# Editing a nanobody against a Pseudomonas RelE/ParE toxin

An aspartate stands out at this site, a negative charge at the edge of a leucine-rich helical surface. It belongs to the target, a Pseudomonas RelE/ParE family toxin from a type II toxin-antitoxin system.

Target sequence: MRTIALTEKARSDLLSIHEYYVANAGPKVAAGIILHLLEKLDPLTIFSSMGRPALRPGVRELVFVRYPFLALYRINDQEIQVIRIRHQRNA

Starting nanobody: QVQLVESGGGLVQAEGSLRLSCLVSGDILDYYLMGWYRQAPGKQREFVARIGGDGEAVYADSVRGRFTISKDNSKKTLYLQMGSLQPEDTAVYYCRLYGLYQYWGQGTQVTVSS

This is the structural model for those sequences.
């Protein structure tokens, strides 16, 4: 079983999402959203290819259903490396 | 610096019960998932149970109905109540705290004899 590894950029993305929702929905709702996103990444440890190929070679994306975000990730021998967590409309 | 310390493992007869504890120390951010994983000899580490931010628990099929995950935020402690233990539950059990960073405990051995 691989483990989830967030890059510094992916962690910063989550903190920015958290700050946005603190301002717009309050800290309890914001924390719940961040936890939900993290929960939805965890299945990649077993089903690493459940996302779809991204434009960059070797990168895949997992589209979150409940919130308008996606995760960009790479699959290594030991880990699922989450590179970014971005809003779906940000290109 | 976050540290996880598991306890409560040991040797137990089949159909017995154990309660595992995981004490979380250090500075904790507000949004962490907490869970239990296990690794039997010669096998890959596998998911056992997870408790989310809303308190909803998720279990592996192999343990549903027999194990209960819970947490006590005031004591910074995660629990796994294991009932109806079988020899196939023999493994090292690991506490995991997953968020912006992920942390693992060193593990506690559970051995179920027939």
């Amino acid at each position: 079983m691989r483990t989830i590894a967030l890059t510094e950029k992916a962690r910063s993305d989550l903190l920015s999402i958290h700050e946005y929702y603190v301002a717009n929905a309050g800290p309890k709702v914001a924390a719940g959203i961040i936890l939900h996103l993290l929960e939805k990444l965890d299945p990649l440890t077993i089903f690493s290819s459940m996302g779809r190929p991204a434009l960059r070679p070797g990168v895949r994306e997992l589209v979150f259903v409940r919130y308008p975000f996606l995760a960009l990730y790479r699959i290594n021998d030991q880990e699922i490396q989450v590179i970014r967590i971005r809003h779906q409309r940000n290109a | 610096q976050v540290q996880l310390v598991e306890s409560g493992g040991g040797l137990v007869q089949a159909e017995g019960s154990l309660r595992l504890s995981c004490l979380v120390s250090g500075d904790i951010l507000d949004y962490y998932l907490m869970g239990w994983y296990r690794q039997a000899p010669g096998k890959q580490r596998e998911f056992v149970a997870r408790i989310g931010g809303d308190g909803e628990a998720v279990y592996a099929d192999s343990v549903r109905g027999r194990f209960t995950i819970s947490k006590d935020n005031s004591k910074k402690t995660l629990y796994l109540q294991m009932g109806s233990l079988q020899p196939e539950d023999t493994a090292v059990y690991y506490c995991r705290l997953y968020g912006l960073y992920q942390y693992w405990g060193q593990g506690t051995q559970v051995t179920v004899s027939s």

All structures and effects here came from computation, and none from experiment. Each variant was built on and compared with the baseline, the best design up to that point. Numbering is sequential along each chain, without an antibody scheme, and residues are the binder's unless assigned to the target.

In the starting model, CDR1 lay against the target's helical surface, while CDR3 reached target R11 and the strand carrying I4. R50 and R96 both formed salt bridges with the aspartate, target D42.

## Y to S at position 32, R to N at 96, L to M at 100

Predicted binding after these edits was on par with the baseline, which was kept. In CDR3, M100 covered target R11, L14 and L15 as leucine had, while N96 lost the bridge to target D42, perhaps tolerably because R50 could also supply one. Position 32 in CDR1 only grazed target L35 either way.

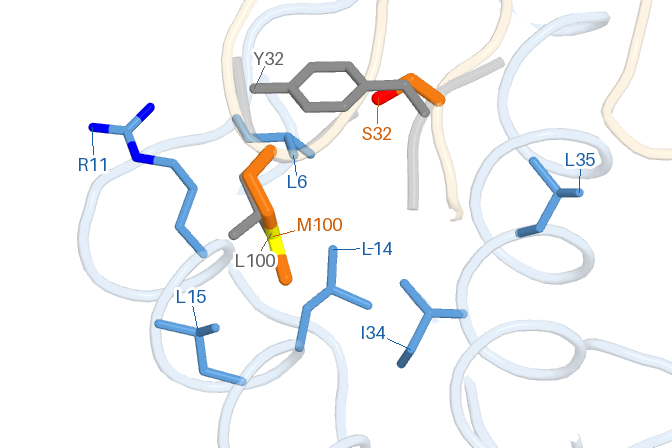
L to M at position 100 and Y to S at 32 near target R11, L14, L15 and L35, with old side chains gray, new ones orange and target residues blue. In every panel, a dashed line is a polar contact in that particular model; the text counts only contacts that most of the models share.

## L to I at position 33, G to S at 53

The predicted consequence was greatly strengthened binding, and this variant became the baseline. I33 in CDR1 added target L38 to its contacts with L35 and E39, suggesting that its branched shape suited the helix. S53 in CDR2, like glycine, only brushed target L35. D54 gained packing against target L35, and Y98 reached target D42 and the L38 backbone, although R50 lost its salt bridge.

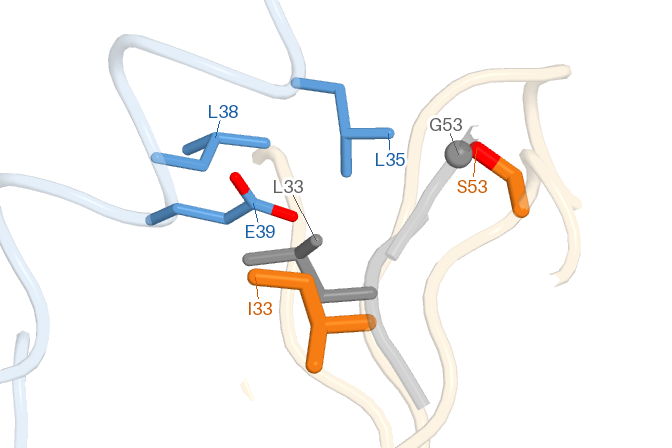
L to I at position 33 and G to S at 53, with target L35, L38 and E39.

## Y to L at position 98, Q to E at 102

The binder bearing these CDR3 edits was predicted to engage the target more tightly, and both were carried forward. L98 kept target I4 and D42 but gave up L38, including the backbone hydrogen bond. E102 settled against target T3, which glutamine had only skimmed in the baseline. Y31 picked up target L35 as I33 released it, and Q44 lost a hydrogen bond to target M1. This mixed exchange did not clearly explain the gain.

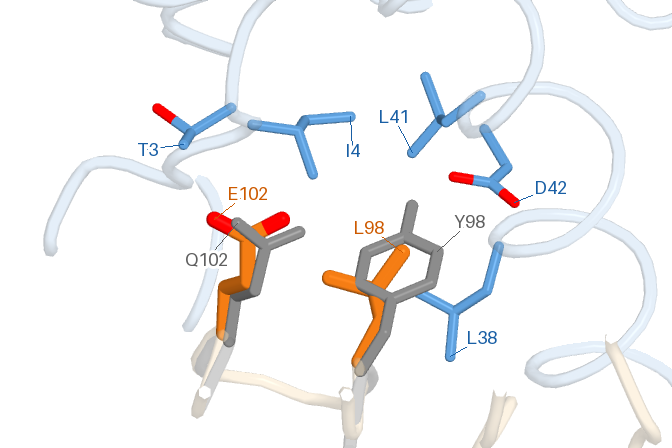
Y to L at position 98 and Q to E at 102, with target T3, I4, L38 and D42.

## R to Y at position 50, D to A at 54

For predicted binding, these CDR2 edits were very harmful and were discarded. Y50 made only glancing contact. A54 relieved a like-charge approach to target E39 but lost the packing against target L35. Although S53 gained L35 packing and hydrogen bonds to E39 on the target, L100 and Y101 lost contacts with target R11, and W104 left target M1. Those distant losses may have outweighed the local gains.

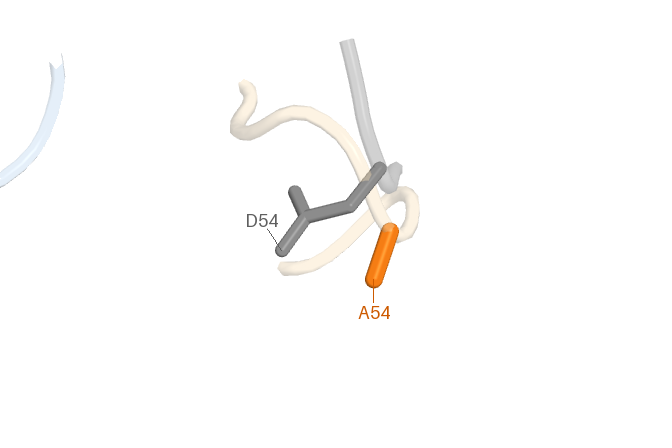
D to A at position 54, with the old binder laid onto the new pose and no target residue near enough to draw.

## Y to F at position 31, V to K at 58, G to A at 99

If these edits were made, the model predicted, the binder would bind better, so they entered the baseline. F31 in CDR1 kept target H18, A31 and I34 but dropped L35, and neighboring D30 gained target A31. Shedding a hydroxyl may have suited this largely nonpolar patch. However, K58 in CDR2 made no lasting contact and A99 in CDR3 only brushed target L38, so the source of the gain remained uncertain.

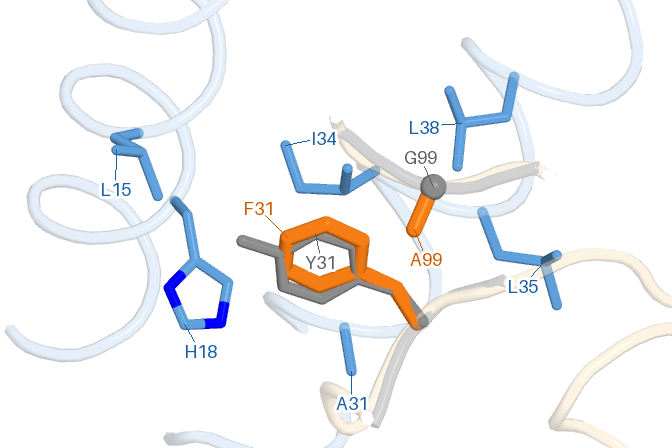
Y to F at position 31 and G to A at 99, with target H18, A31, I34, L35 and L38.

## D to N at position 30, Y to F at 32, L to S at 100

With these edits in place, predicted binding was far weaker, and the variant, which could not be reliably placed, was dropped. The CDR1 edits were chemically mild, whereas serine was too small and polar to mimic L100 against target R11, L14 and L15. Since methionine had preserved those contacts, lost hydrophobic bulk was a plausible cause.

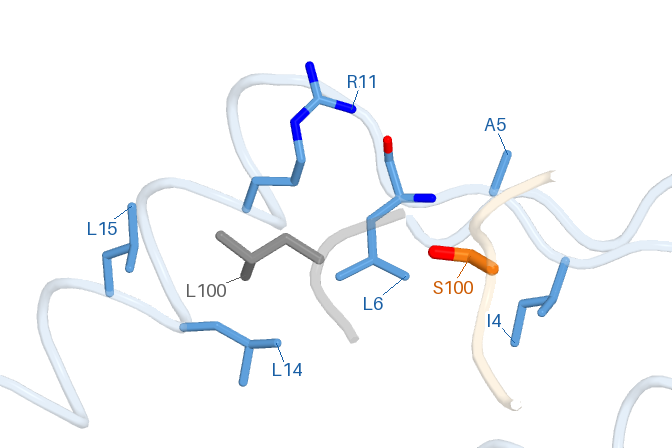
L to S at position 100, laid onto the earlier pose beside target R11, L14 and L15.

## I to L at position 33, R to K at 96, Y to W at 101

Modelled binding after these edits was far worse than that of the baseline, which stood. L33 added target L35, and both K96 and R50 bridged to target D42. W101 in CDR3 still lay against target R11 but lost tyrosine's hydrogen bond, and D30 left target A31. Extra salt bridging evidently could not rescue the combination.

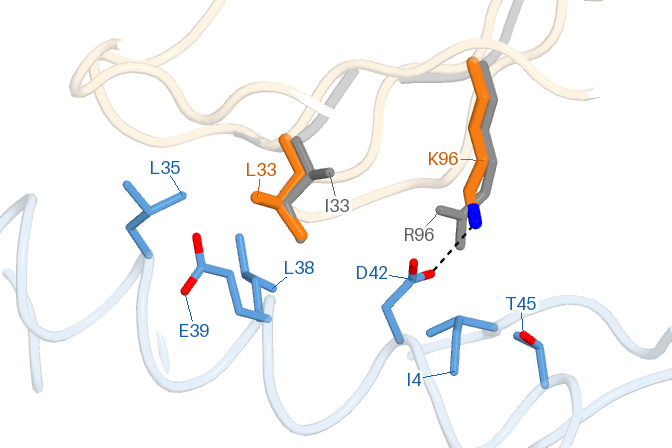
I to L at position 33 and R to K at 96, with target L35, L38, E39 and D42.

## I to G at position 33, M to L at 34

The expected consequence of these CDR1 edits was greatly weakened binding, so neither was kept. Glycine left no side chain to meet target L38 and E39, while position 34 had no stable contact before or after. The pose shifted, with Y32 moving onto target A31, I34 and L35 as D30 and F31 lost contacts. I33 had probably helped hold the loop in register.

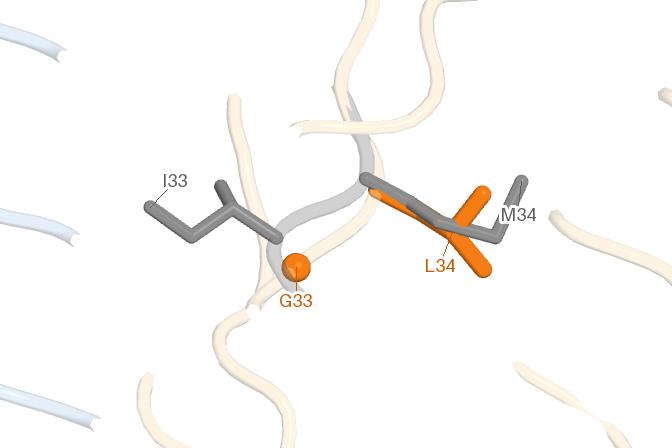
I to G at position 33 and M to L at 34, with the old binder laid onto the new pose and no target residue within drawing range.

## S to D at position 53, R to L at 96

The binder bearing these edits was predicted to engage far less tightly, had no dependable pose and was set aside. Leucine could not form a salt bridge with target D42, and D53 added negative charge near an already acidic helix. Asparagine at 96 had been tolerated earlier, but in a background where R50 also bridged to that aspartate.

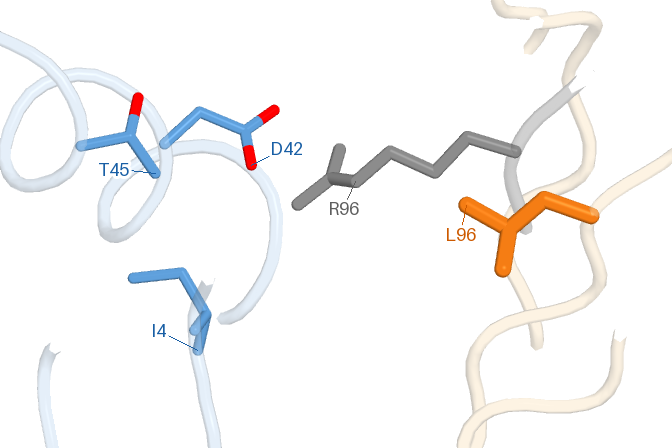
R to L at position 96, with target I4, D42 and T45.

## I to G at position 33, A to T at 57

For computed binding, this pair was very harmful, gave no credible pose and was rejected. A57 in CDR2 had made no stable contact, so suspicion again fell on removing the side chain that met target L38 and E39.

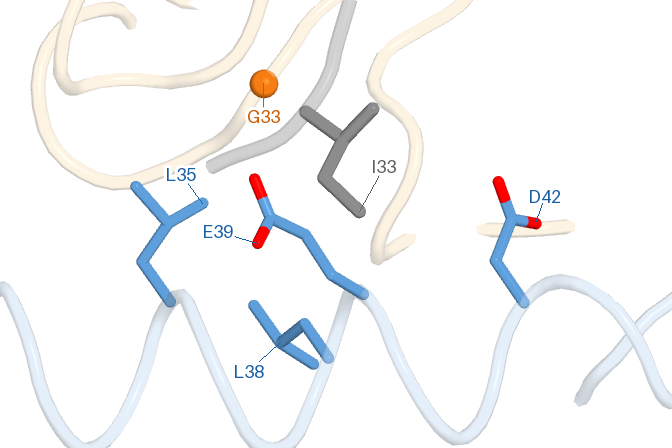
I to G at position 33, laid onto the earlier pose beside target L38 and E39.

## A to D at position 99, Y to V at 101

If these CDR3 edits were made, binding was expected to be worse, so the baseline remained. V101 lost both the hydrogen bond and the close packing with target R11, presumably for lack of reach and a hydroxyl. D99 only skimmed target L38, as alanine had, and R50 regained its salt bridge.

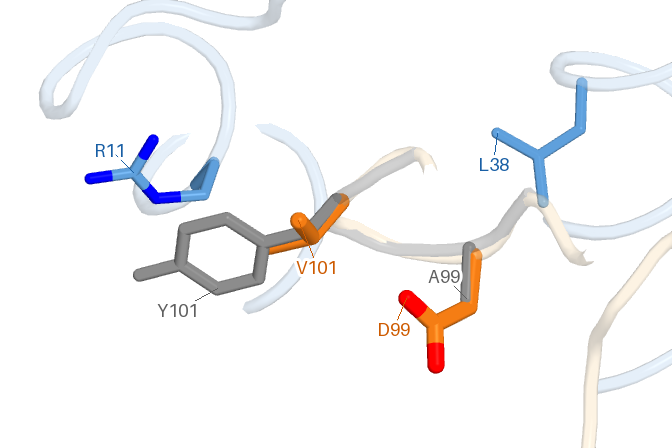
A to D at position 99 and Y to V at 101, with target R11 and L38.

## K to E at position 58, E to Q at 102

With these edits in place, modelled binding was far weaker, and neither was retained. Q102 kept target T3 but lost the packing and backbone hydrogen bond that E102 made with target I4 in this baseline. W104 left target M1, though Q44 and R50 regained polar contacts. E58 stayed off the interface, but its reversed charge may have disfavored the acidic helix.

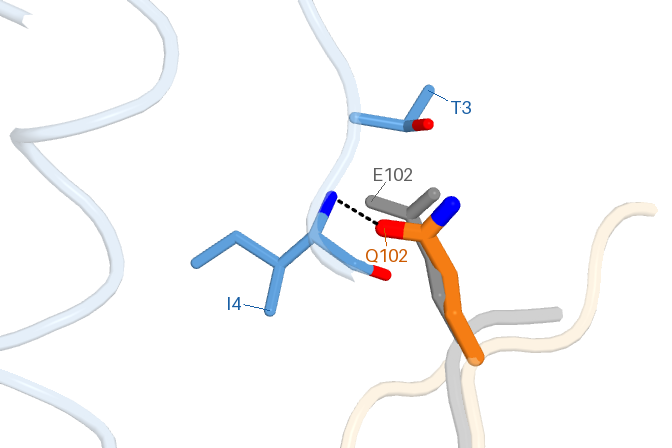
E to Q at position 102, with target T3 and I4.

## D to M at position 30, D to Y at 54, A to W at 99

Predicted binding after these edits was far worse, with no trustworthy pose, and they were abandoned. Each enlarged a side chain beside the helix, where D30 had met target A31, D54 target L35, and A99 the edge of target L38. Crowding was a possible explanation.

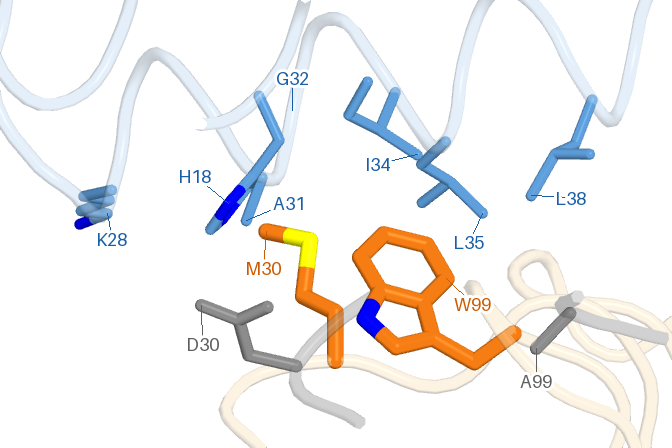
D to M at position 30 and A to W at 99, with target H18, A31, L35 and L38.

## I to Y at position 33, S to Y at 53, E to Y at 102

The computed consequence was greatly weakened binding and no reliable pose, leaving the baseline unchanged. Bulky rings replaced the residues facing target L38 and E39, target L35, and target T3 and I4, respectively. Any of them might have obstructed the fit.

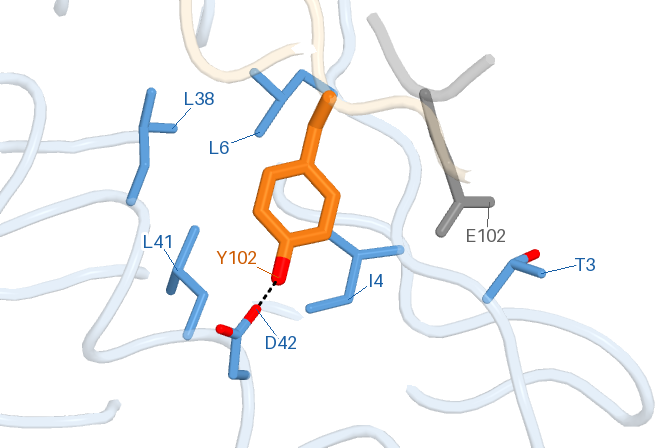
E to Y at position 102, with target T3, I4 and L6.

## I to L at position 33, G to S at 52

The binder bearing these edits was predicted to engage less tightly and was not adopted. L33 added target L35 and D42, S52 in CDR2 pressed against target L35, and Q44 and R50 regained polar contacts. Only L98's packing with target I4 was lost, so the contacts explained the decline poorly unless that one mattered especially.

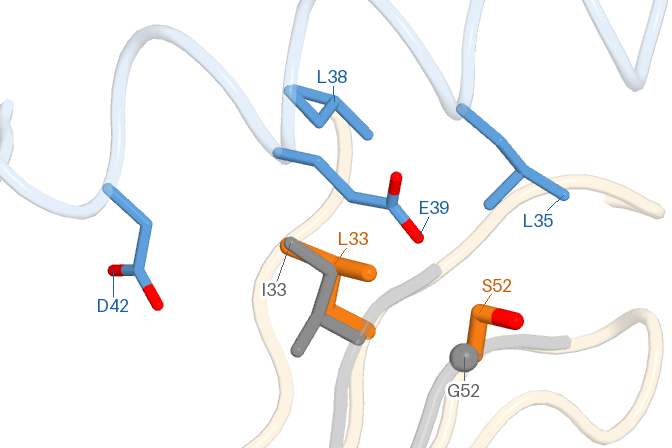
I to L at position 33 and G to S at 52, with target L35, L38, E39 and D42.

## Y to V at position 32, L to F at 98

For predicted binding, these edits were very harmful and went no further. F98 extended from target I4 to L6 and L38, K58 bridged to target E39, and D54 no longer approached that charge. V32 remained peripheral, while D30 lost target A31. These mostly favorable changes did not account for the result.

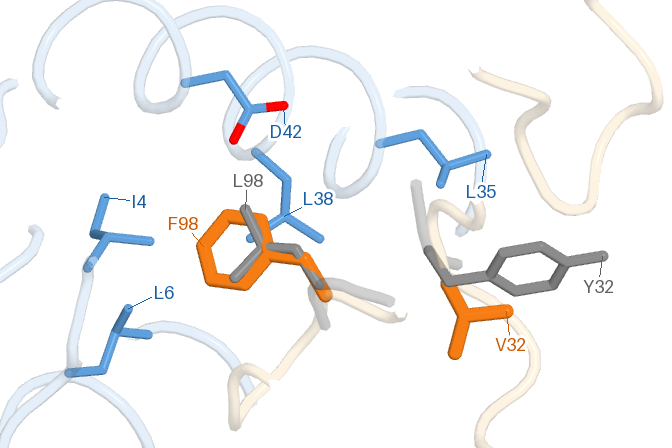
Y to V at position 32 and L to F at 98, with target I4, L6, L35 and L38.

## L to Q at position 98, Y to F at 101

If these CDR3 edits were made, binding was expected to be far worse, and they were discarded. Q98 still touched target I4, but brought a polar amide to a nonpolar side chain. F101 kept its packing with target R11 without the hydrogen bond, and E102 lost its bond to the target I4 backbone. Both lost bonds may have contributed.

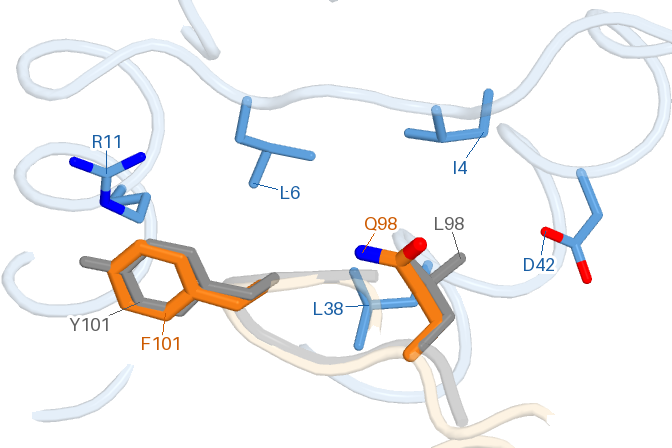
L to Q at position 98 and Y to F at 101, with target I4, R11 and L38.

## The resulting design

The best design was the fifth variant, carrying F31, I33, S53, K58, L98, A99 and E102. It had a confidently modelled interface and was predicted to bind far better than the start.

Final nanobody: QVQLVESGGGLVQAEGSLRLSCLVSGDILDFYIMGWYRQAPGKQREFVARIGSDGEAKYADSVRGRFTISKDNSKKTLYLQMGSLQPEDTAVYYCRLLALYEYWGQGTQVTVSS

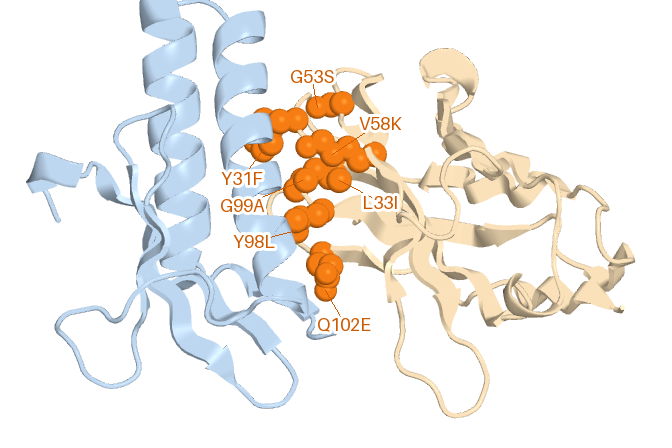
The whole final complex, with the target pale blue, the binder pale orange and side chains that differ from the start as orange spheres.

## What this target wants

No edit was tested alone, so each preference is an inference. Along the helices, the predictions favored an aromatic residue at 31 against target H18, A31 and I34, and isoleucine at 33 against target L38 and E39. They favored a sizeable hydrophobic side chain at 100 for target R11, L14 and L15, tyrosine at 101 to pack and hydrogen-bond with target R11, and arginine at 96 for target D42. At the strand, they favored L98 and E102 against target I4 and T3, with framework Y37, R45 and W104 around target M1.

The predictions disfavored combinations that stripped the side chain from 33, shrank 100, removed the hydroxyl at 101, or put aromatic bulk at 33, 53, 54, 98 or 99. Added contacts and salt bridges did not by themselves signal stronger predicted binding.